# Fitting a minibinder to a helical surface of ribulose-phosphate 3-epimerase

How do you get a grip on a protein surface where proline, alanine and leucine sit right beside charged side chains? Burying the hydrocarbon is favorable, but stripping water from a charge is costly unless that charge finds a partner. That was the problem posed by this site on ribulose-phosphate 3-epimerase from Planctomycetota.

Here is the target: MHRRQELLRTDRRVLVAPSVLSADFTRLGEECRSAVAAGGDLLHVDVMDGHFVPNLSMGPAICAAVRRAVPNTCIDVHLMVTDPAHFVRPFAEAGADHLQFHAEVVRDPGSLAASIRAAGMTPGVVLNPDTPAEACFDALAHVDTVMLMGVHPGYSGQSFIPSVLSKGPAIRARMTPAQRLMIDGGVSPATAAACRDAGCDVLISASAFFGAADRAAVARALRG

And here is the starting binder, 64 residues long: MSERAERMLNAAKKEFPNVSEEELKSYGAWYEYKLGLAGKDDISNEELEKKFVEFLKKFFKFLN

Predicted starting complex, target first:
């Protein structure tokens, strides 16, 4: 089964999602192909608008380049933006498969999730470290995934915040088997087992993956 | 709630009295699901209680 979106719904194994934020952008296409060859099940694209977080990262043009480099790979887009509804169509056109929005900026997650599906993508909801698990409960009927942030997004040099994992079991208990719990921020071989123990089955890793001498070994360690 | 789930909850409440019952129920449900996925859920209730408490000790230690 090779439909890019079905991976998140039907595959029951732990998935590894390299975040291209830490790729060498001077050779992005090769970095994406290398990440998939090393065992990345999907690729993660971090979008920062300078307002939701005090940083800028990348937009639809980079997502489109990732799509061209890996035509058959699922692309997961993480919107760290104050107005995620504005970016639904641009990322659909850029070739994203999965679009994730922060609970903290969305009053009506059902309406936004419906617009994401109407654009041909699958929706996910994201929680910042200080946002309680309950903030996603109204979204659960509408989304395919919930993602926990393991660090505060947009800030460099952060260590993993272990307490975010306490949200995992409560969210997991309210999910169907077809829904995924994802973790992003500080995910490495050192933290992966705790993430899996908390119920996370999609592990996003940036510098620990792209900065490794043996990326395949990192992918195996994340998967467990 | 099943007898297994109730026994897990009671064992966890004894060990972690400051954690809410709702959270402990969620951890128990997740732990049972994990065992089922690994094909390791054919253990005795006593062994399950012990392993669940050990899991929570390790998990809560990591959180702090």
């Amino acid at each position: 089964m090779h439909r890019r979106q079905e991976l998140l719904r039907t595959d029951r194994r732990v998935l590894v999602a390299p975040s291209v934020l830490s790729a060498d952008f001077t050779r992005l296409g090769e970095e994406c192909r290398s990440a998939v060859a090393a065992g990345g099940d999907l690729l993660h694209v971090d979008v920062m608008d300078g307002h939701f977080v005090p940083n800028l990262s990348m937009g639809p043009a980079i997502c489109a380049a990732v799509r061209r480099a890996v035509p058959n790979t699922c692309i997961d887009v993480h919107l760290m933006v104050t107005d995620p509804a504005h970016f639904v169509r641009p990322f659909a056109e850029a070739g994203a498969d999965h679009l994730q929005f922060h609970a903290e900026v969305v009053r009506d997650p059902g309406s936004l999730a419906a617009s994401i599906r109407a654009a041909g993508m699958t929706p996910g909801v994201v929680l910042n470290p200080d946002t309680p698990a309950e903030a996603c409960f109204d979204a659960l009927a509408h989304v395919d995934t919930v993602m926990l942030m393991g660090v505060h997004p947009g800030y460099s040099g952060q260590s993993f915040i272990p307490s975010v994992l306490s949200k995992g079991p409560a969210i997991r208990a309210r999910m169907t088997p077809a829904q995924r719990l994802m973790i992003d921020g500080g995910v490495s071989p050192a933290t992966a087992a705790a993430c899996r123990d908390a119920g996370c089955d999609v592990l996003i890793s940036a510098s620990a993956f792209f900065g490794a001498a043996d990326r395949a070994a990192v992918a195996r360690a994340l998967r467990g | 709630m099943s007898e297994r789930a109730e026994r897990m909850l009671n064992a966890a409440k004894k060990e972690f009295p400051n954690v809410s019952e709702e959270e402990l129920k969620s951890y128990g449900a997740w732990y049972e699901y994990k065992l089922g996925l690994a094909g390791k859920d054919d253990i005795s209730n006593e062994e399950l209680e012990k392993k669940f408490v050990e899991f929570l000790k390790k998990f809560f230690k990591f959180l702090n």

The binder met the target with its second and third helices. On helix 2, S26, Y27 and W30 gathered around target P169, while K34 formed a salt bridge with target D197. Helix 3 contributed F55, F59, F62 and L63.

We'll compare each mutant with the incumbent, meaning the best design up to that point. All the structures and binding effects were computed, so experiments might tell a different story.

## 1. Y27W+F55H

The first mutant combined Y27W+F55H, and predicted affinity fell. Binder Y27 had rested on target P169, and binder F55 against target D197. One swap enlarged an aromatic side chain, and the other made a ring smaller and more polar. The mutant had no reliable bound structure, and the pairing hid what each swap did. The starting design remained the incumbent.

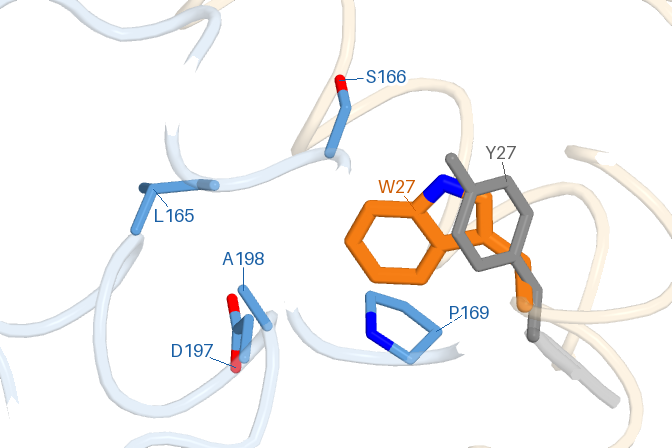
Y27W is shown with the old side chain in gray, the new one in orange, and target residues including P169, D197 and A198 in blue. Each close-up shows one of several predicted models, with close polar atoms joined by dashes; the text counts only contacts that most of the models share.

## 2. F59Y

F59Y, on helix 3, brought a large predicted loss. The phenylalanine had lain against target L165, D197 and A198. Tyrosine adds only a hydroxyl, but that group needs both room and a hydrogen-bonding partner, and this spot may have offered neither. The mutant could not be placed with confidence and was dropped.

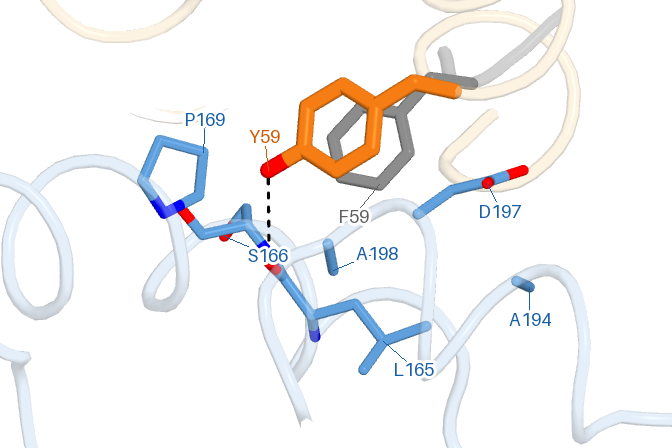
F59Y is shown among target residues including L165, A194, D197 and A198.

## 3. F59K

With F59K, predicted affinity decreased sharply. You might have expected lysine to pair with target D197, but no dependable arrangement emerged. The position also faced target L165 and A198, so the cost of burying a charge is a plausible explanation. The incumbent kept F59.

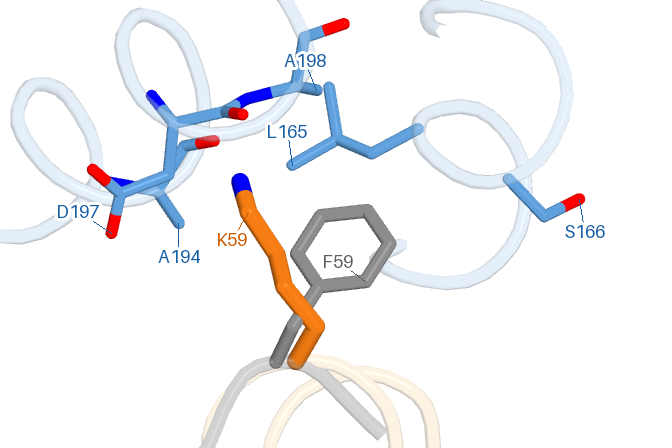
F59K is laid onto the earlier design's pose, near target L165, D197 and A198.

## 4. K25R+F62K

The predicted effect of K25R+F62K was negative. Binder K25, on helix 2, had made no lasting contact, whereas F62, on helix 3, had nestled among target F160, P162, L165 and A194. A charge in that greasy patch was the likelier culprit, though the mutant's placement was uncertain and neither swap was tested alone. Both were discarded.

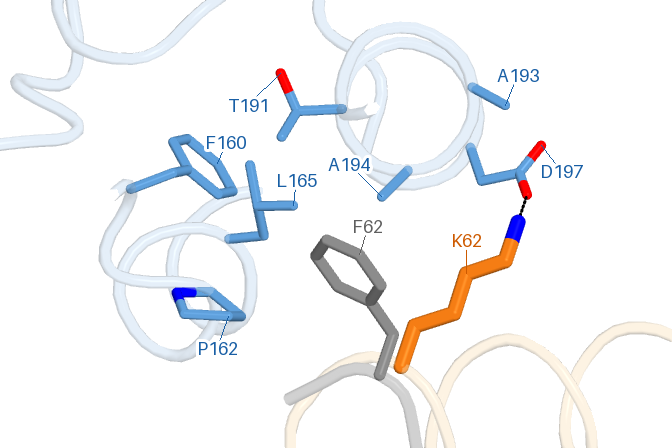
F62K appears with target residues including F160, P162, L165 and A194.

## 5. F62S

F62S on its own was predicted to impair binding. Serine is small and polar, and presumably could not cover the nonpolar patch that the phenyl ring had occupied. There was no trustworthy structure to inspect, but notice that this loss needed no added charge. F62 stayed.

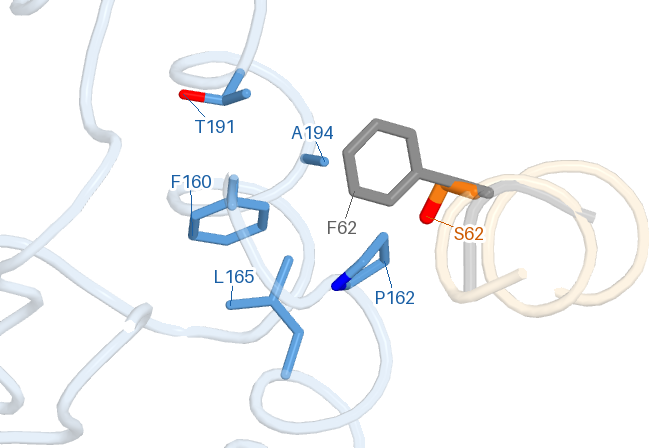
F62S is superimposed on the earlier design's pose, beside target F160, P162, L165 and A194.

## 6. Y27W+W30L

Y27W+W30L, both on helix 2, gave a predicted gain and became the incumbent. Binder W27 kept the tyrosine's contact with target P169 and also reached A198. Binder L30 still lay against target P169, A198 and G199, but gave up the old tryptophan's contacts with R172 and D197, including a hydrogen bond to the D197 backbone.

The rest of the interface adjusted. Binder K34 traded its salt bridge with target D197 for a hydrogen bond to the backbone of target R196. On helix 3, F59 picked up target A194, F62 lost target L165, and L63 moved from target S166 to P162.

Moving the bulky ring one helical turn may have improved the fit around the proline. Still, Y27W had now appeared in both a losing and a winning pair, so we can credit only the combination.

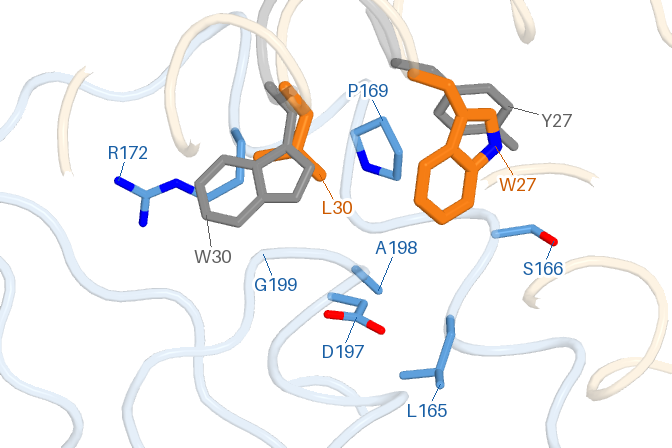
Y27W+W30L is shown with target residues including P169, R172, A198 and G199.

## 7. L37E

Predicted affinity decreased with L37E, farther along helix 2. Leucine had only grazed target R12, and glutamate did the same, forming no salt bridge despite its opposite charge. The contacts did not explain this loss, and the incumbent stood.

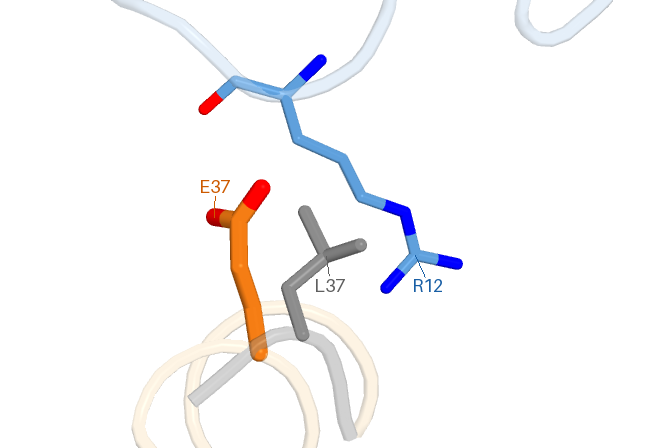
L37E is shown beside target R12.

## 8. L30F

L30F had a strongly negative predicted effect. Leucine had fitted against target P169, A198 and G199, a surface with little side-chain flexibility to make way for a rigid ring. With binder W27 close by, phenylalanine may have been too bulky, although the mutant gave no reliable complex in which to check. L30 was retained.

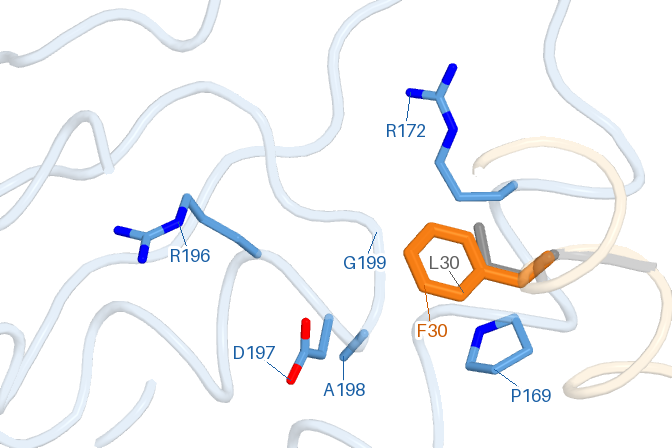
L30F is overlaid on the earlier design's pose, near target P169, A198 and G199.

## 9. L37D

L37D produced a predicted loss. The short aspartate lacked even leucine's glancing contact with target R12, but so marginal a contact explained little. Both acids had now fared worse here, perhaps because leucine helped the binder's own helices pack. It stayed in the incumbent.

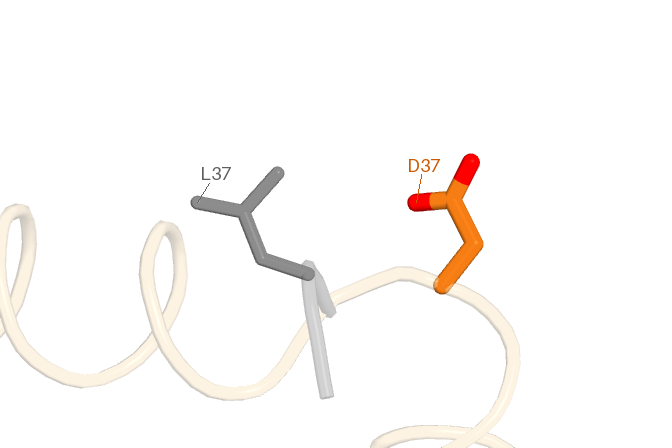
L37D is shown with the old binder laid onto the new pose and no target residue near enough to draw.

## 10. L63S

Near the end of helix 3, L63S was predicted to impair binding. In the incumbent, this leucine leaned on target P162. Serine offers little hydrocarbon to a proline ring, so the swap probably loosened that end of the interface. The mutant's bound position was unresolved, and it was set aside.

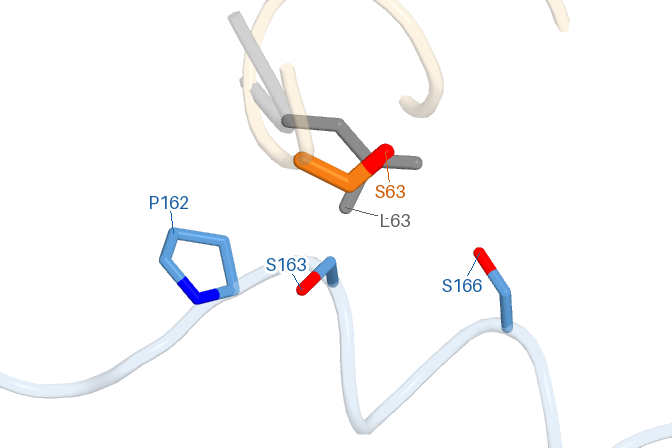
L63S appears with target P162, S163 and S166.

## 11. S26I

Predicted affinity fell with S26I. The serine had touched target P169, and more hydrocarbon might seem a natural match. But isoleucine branches right next to the backbone, which can be awkward on a closely packed helix. That remained a conjecture, since no convincing bound structure emerged, and the swap was not kept.

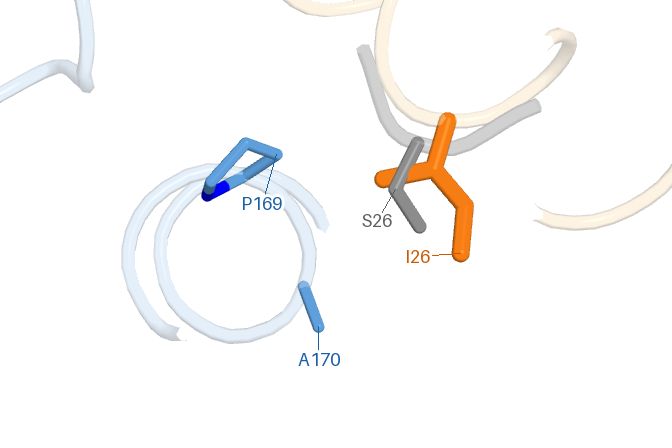
S26I is shown next to target P169 and A170.

## 12. F59V

With F59V, predicted affinity rose sharply, and we had a new incumbent. Phenylalanine had contacted target L165, A194, D197 and A198, while valine merely brushed D197.

How could less contact help? Consider the neighbors on helix 3. Binder K58 gained a salt bridge with target D197, F62 regained target L165, and L63 shifted from target P162 to L165. A compact nonpolar residue seemingly let the helix settle more favorably. That reading also fitted the losses with tyrosine and lysine, both longer and more polar than valine.

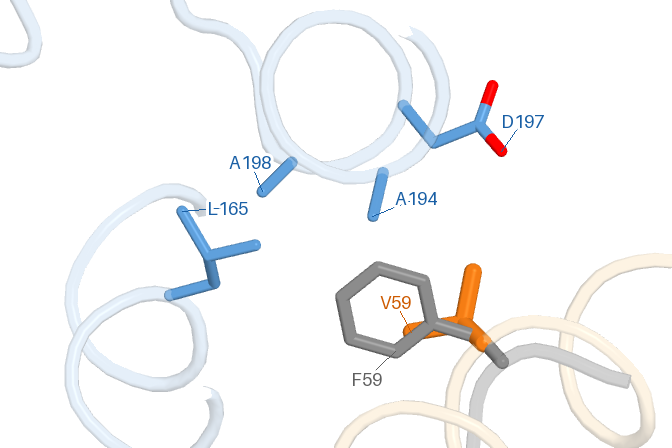
F59V is shown with target L165, A194, D197 and A198.

## 13. W27Q+L30Y

W27Q+L30Y caused a large predicted loss. Binder W27 had covered target P169 and A198, and binder L30 by now touched target R172 as well as P169, A198 and G199. Glutamine removed a broad aromatic face, while tyrosine put a ring where phenylalanine had already fared poorly. Either could have done the damage. The mutant lacked a credible placement, and neither swap went forward.

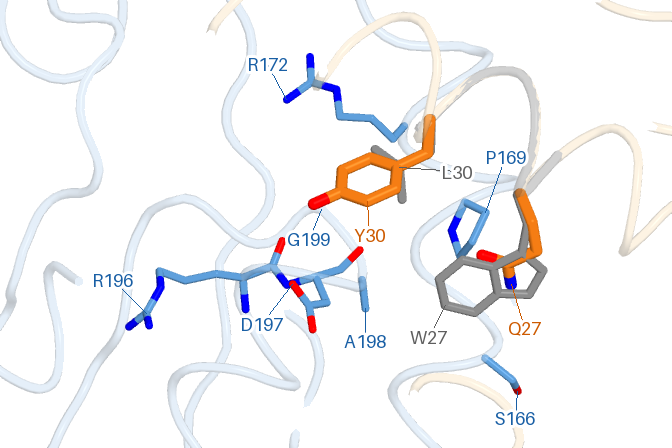
W27Q+L30Y is laid onto the earlier design's pose, near target P169, R172, A198 and G199.

## 14. F62W

F62W was predicted to impair binding severely. Phenylalanine had engaged target F160, P162, L165 and A194, but tryptophan held on to A194 alone. Being aromatic was evidently not enough, and the larger ring system probably could not seat itself in the same space. The incumbent was unchanged.

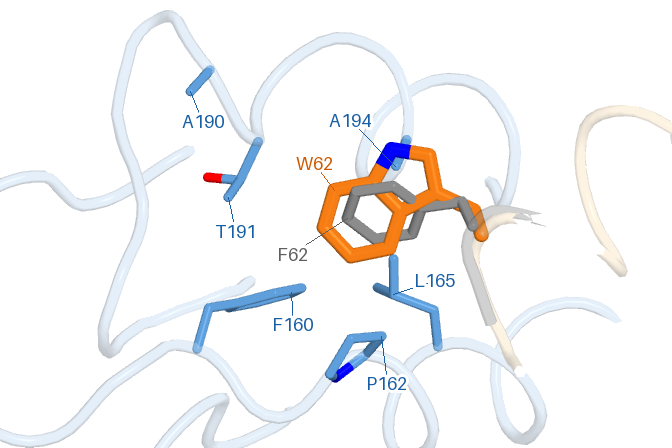
F62W appears among target residues including F160, P162, L165 and A194.

## 15. S26L

Predicted affinity increased with S26L, which joined the incumbent. Leucine kept the contact with target P169 and extended to A170, while binder Y33 came to rest on target R172. Compare that with isoleucine, which has the same atoms but branches closer to the backbone. Shape may have made the difference, with the caveat that isoleucine was tried before F59V was in place.

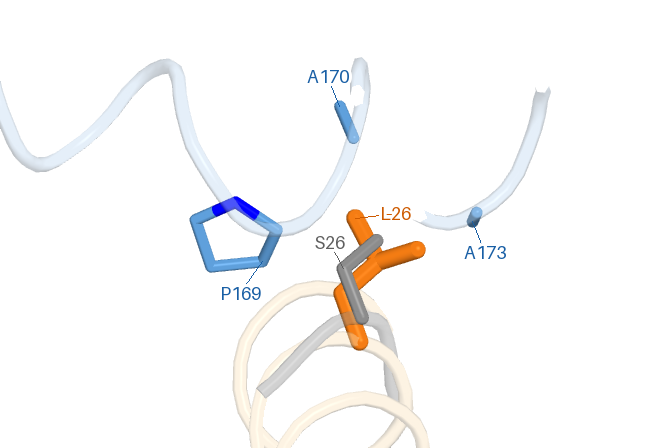
S26L is shown with target P169, A170 and A173.

## 16. L30W+F62K

For L30W+F62K, predicted affinity fell steeply. Binder L30 had covered target P169, R172, A198 and G199, and binder F62 the patch around target F160 and L165. Tryptophan returned to position 30, now with W27 as a neighbor, and lysine replaced a well-packed ring. Crowding and a buried charge might both have contributed, but the complex was too uncertain to tell. The incumbent held.

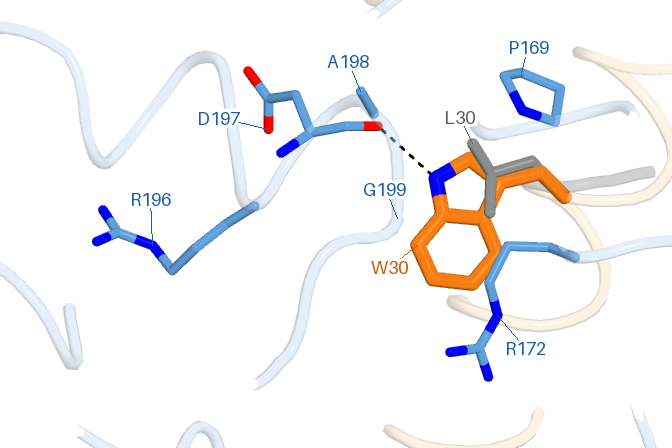
L30W is shown among target residues including P169, R172, A198 and G199.

## 17. F62I

The predicted effect of F62I was negative. Isoleucine retained target A194 but lost F160, P162 and L165. Though nonpolar, it apparently lacked the reach and flat face of phenylalanine, so F62 remained.

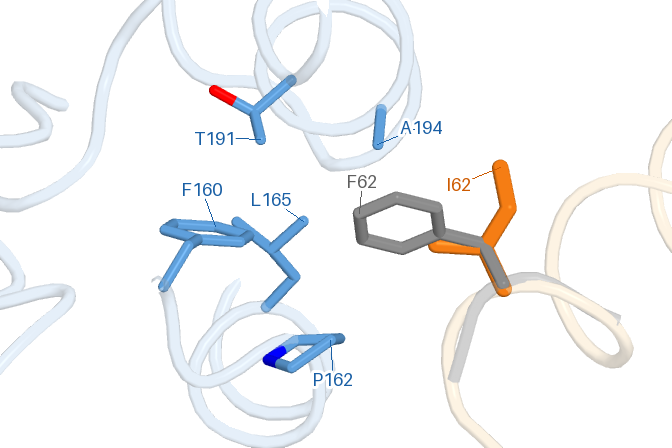
F62I appears with target F160, P162, L165, T191 and A194.

## What this target wants from a binder

The best design overall was mutant 15, carrying S26L+Y27W+W30L+F59V. It showed a large predicted gain over the start, with a confidently modelled interface.

Here is its sequence: MSERAERMLNAAKKEFPNVSEEELKLWGALYEYKLGLAGKDDISNEELEKKFVEFLKKVFKFLN

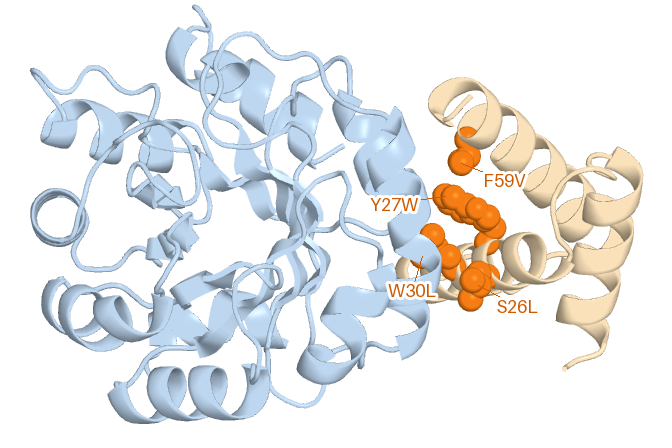
The whole final complex is shown with the target in pale blue, the binder in pale orange, and side chains that differ from the start as orange spheres.

So what should you take away? On binder helix 2, the predictions favored a nonpolar cluster around target P169: leucine at 26, and tryptophan at 27 paired with leucine at 30. On helix 3, they favored phenylalanine at 62 against target F160, P162, L165 and A194, supported by leucine at 63. At 59 they preferred a compact valine, which touched little itself but seemed to let its neighbors engage.

The target's charged residues had partners too. Binder K58 formed a salt bridge with target D197, binder F55 and K34 lay against that same aspartate, and K34 hydrogen-bonded to the backbone of target R196. Binder Y33 rested on target R172. None of these binder positions was tested by a swap on its own.

As for what to avoid, the predictions went against isoleucine at 26, aromatic rings at 30 in place of leucine, acids at 37, tyrosine or lysine at 59, serine at 63, and every replacement tried for F62. Above all, they favored nonpolar side chains whose size and shape suited each spot, even where that meant a smaller residue.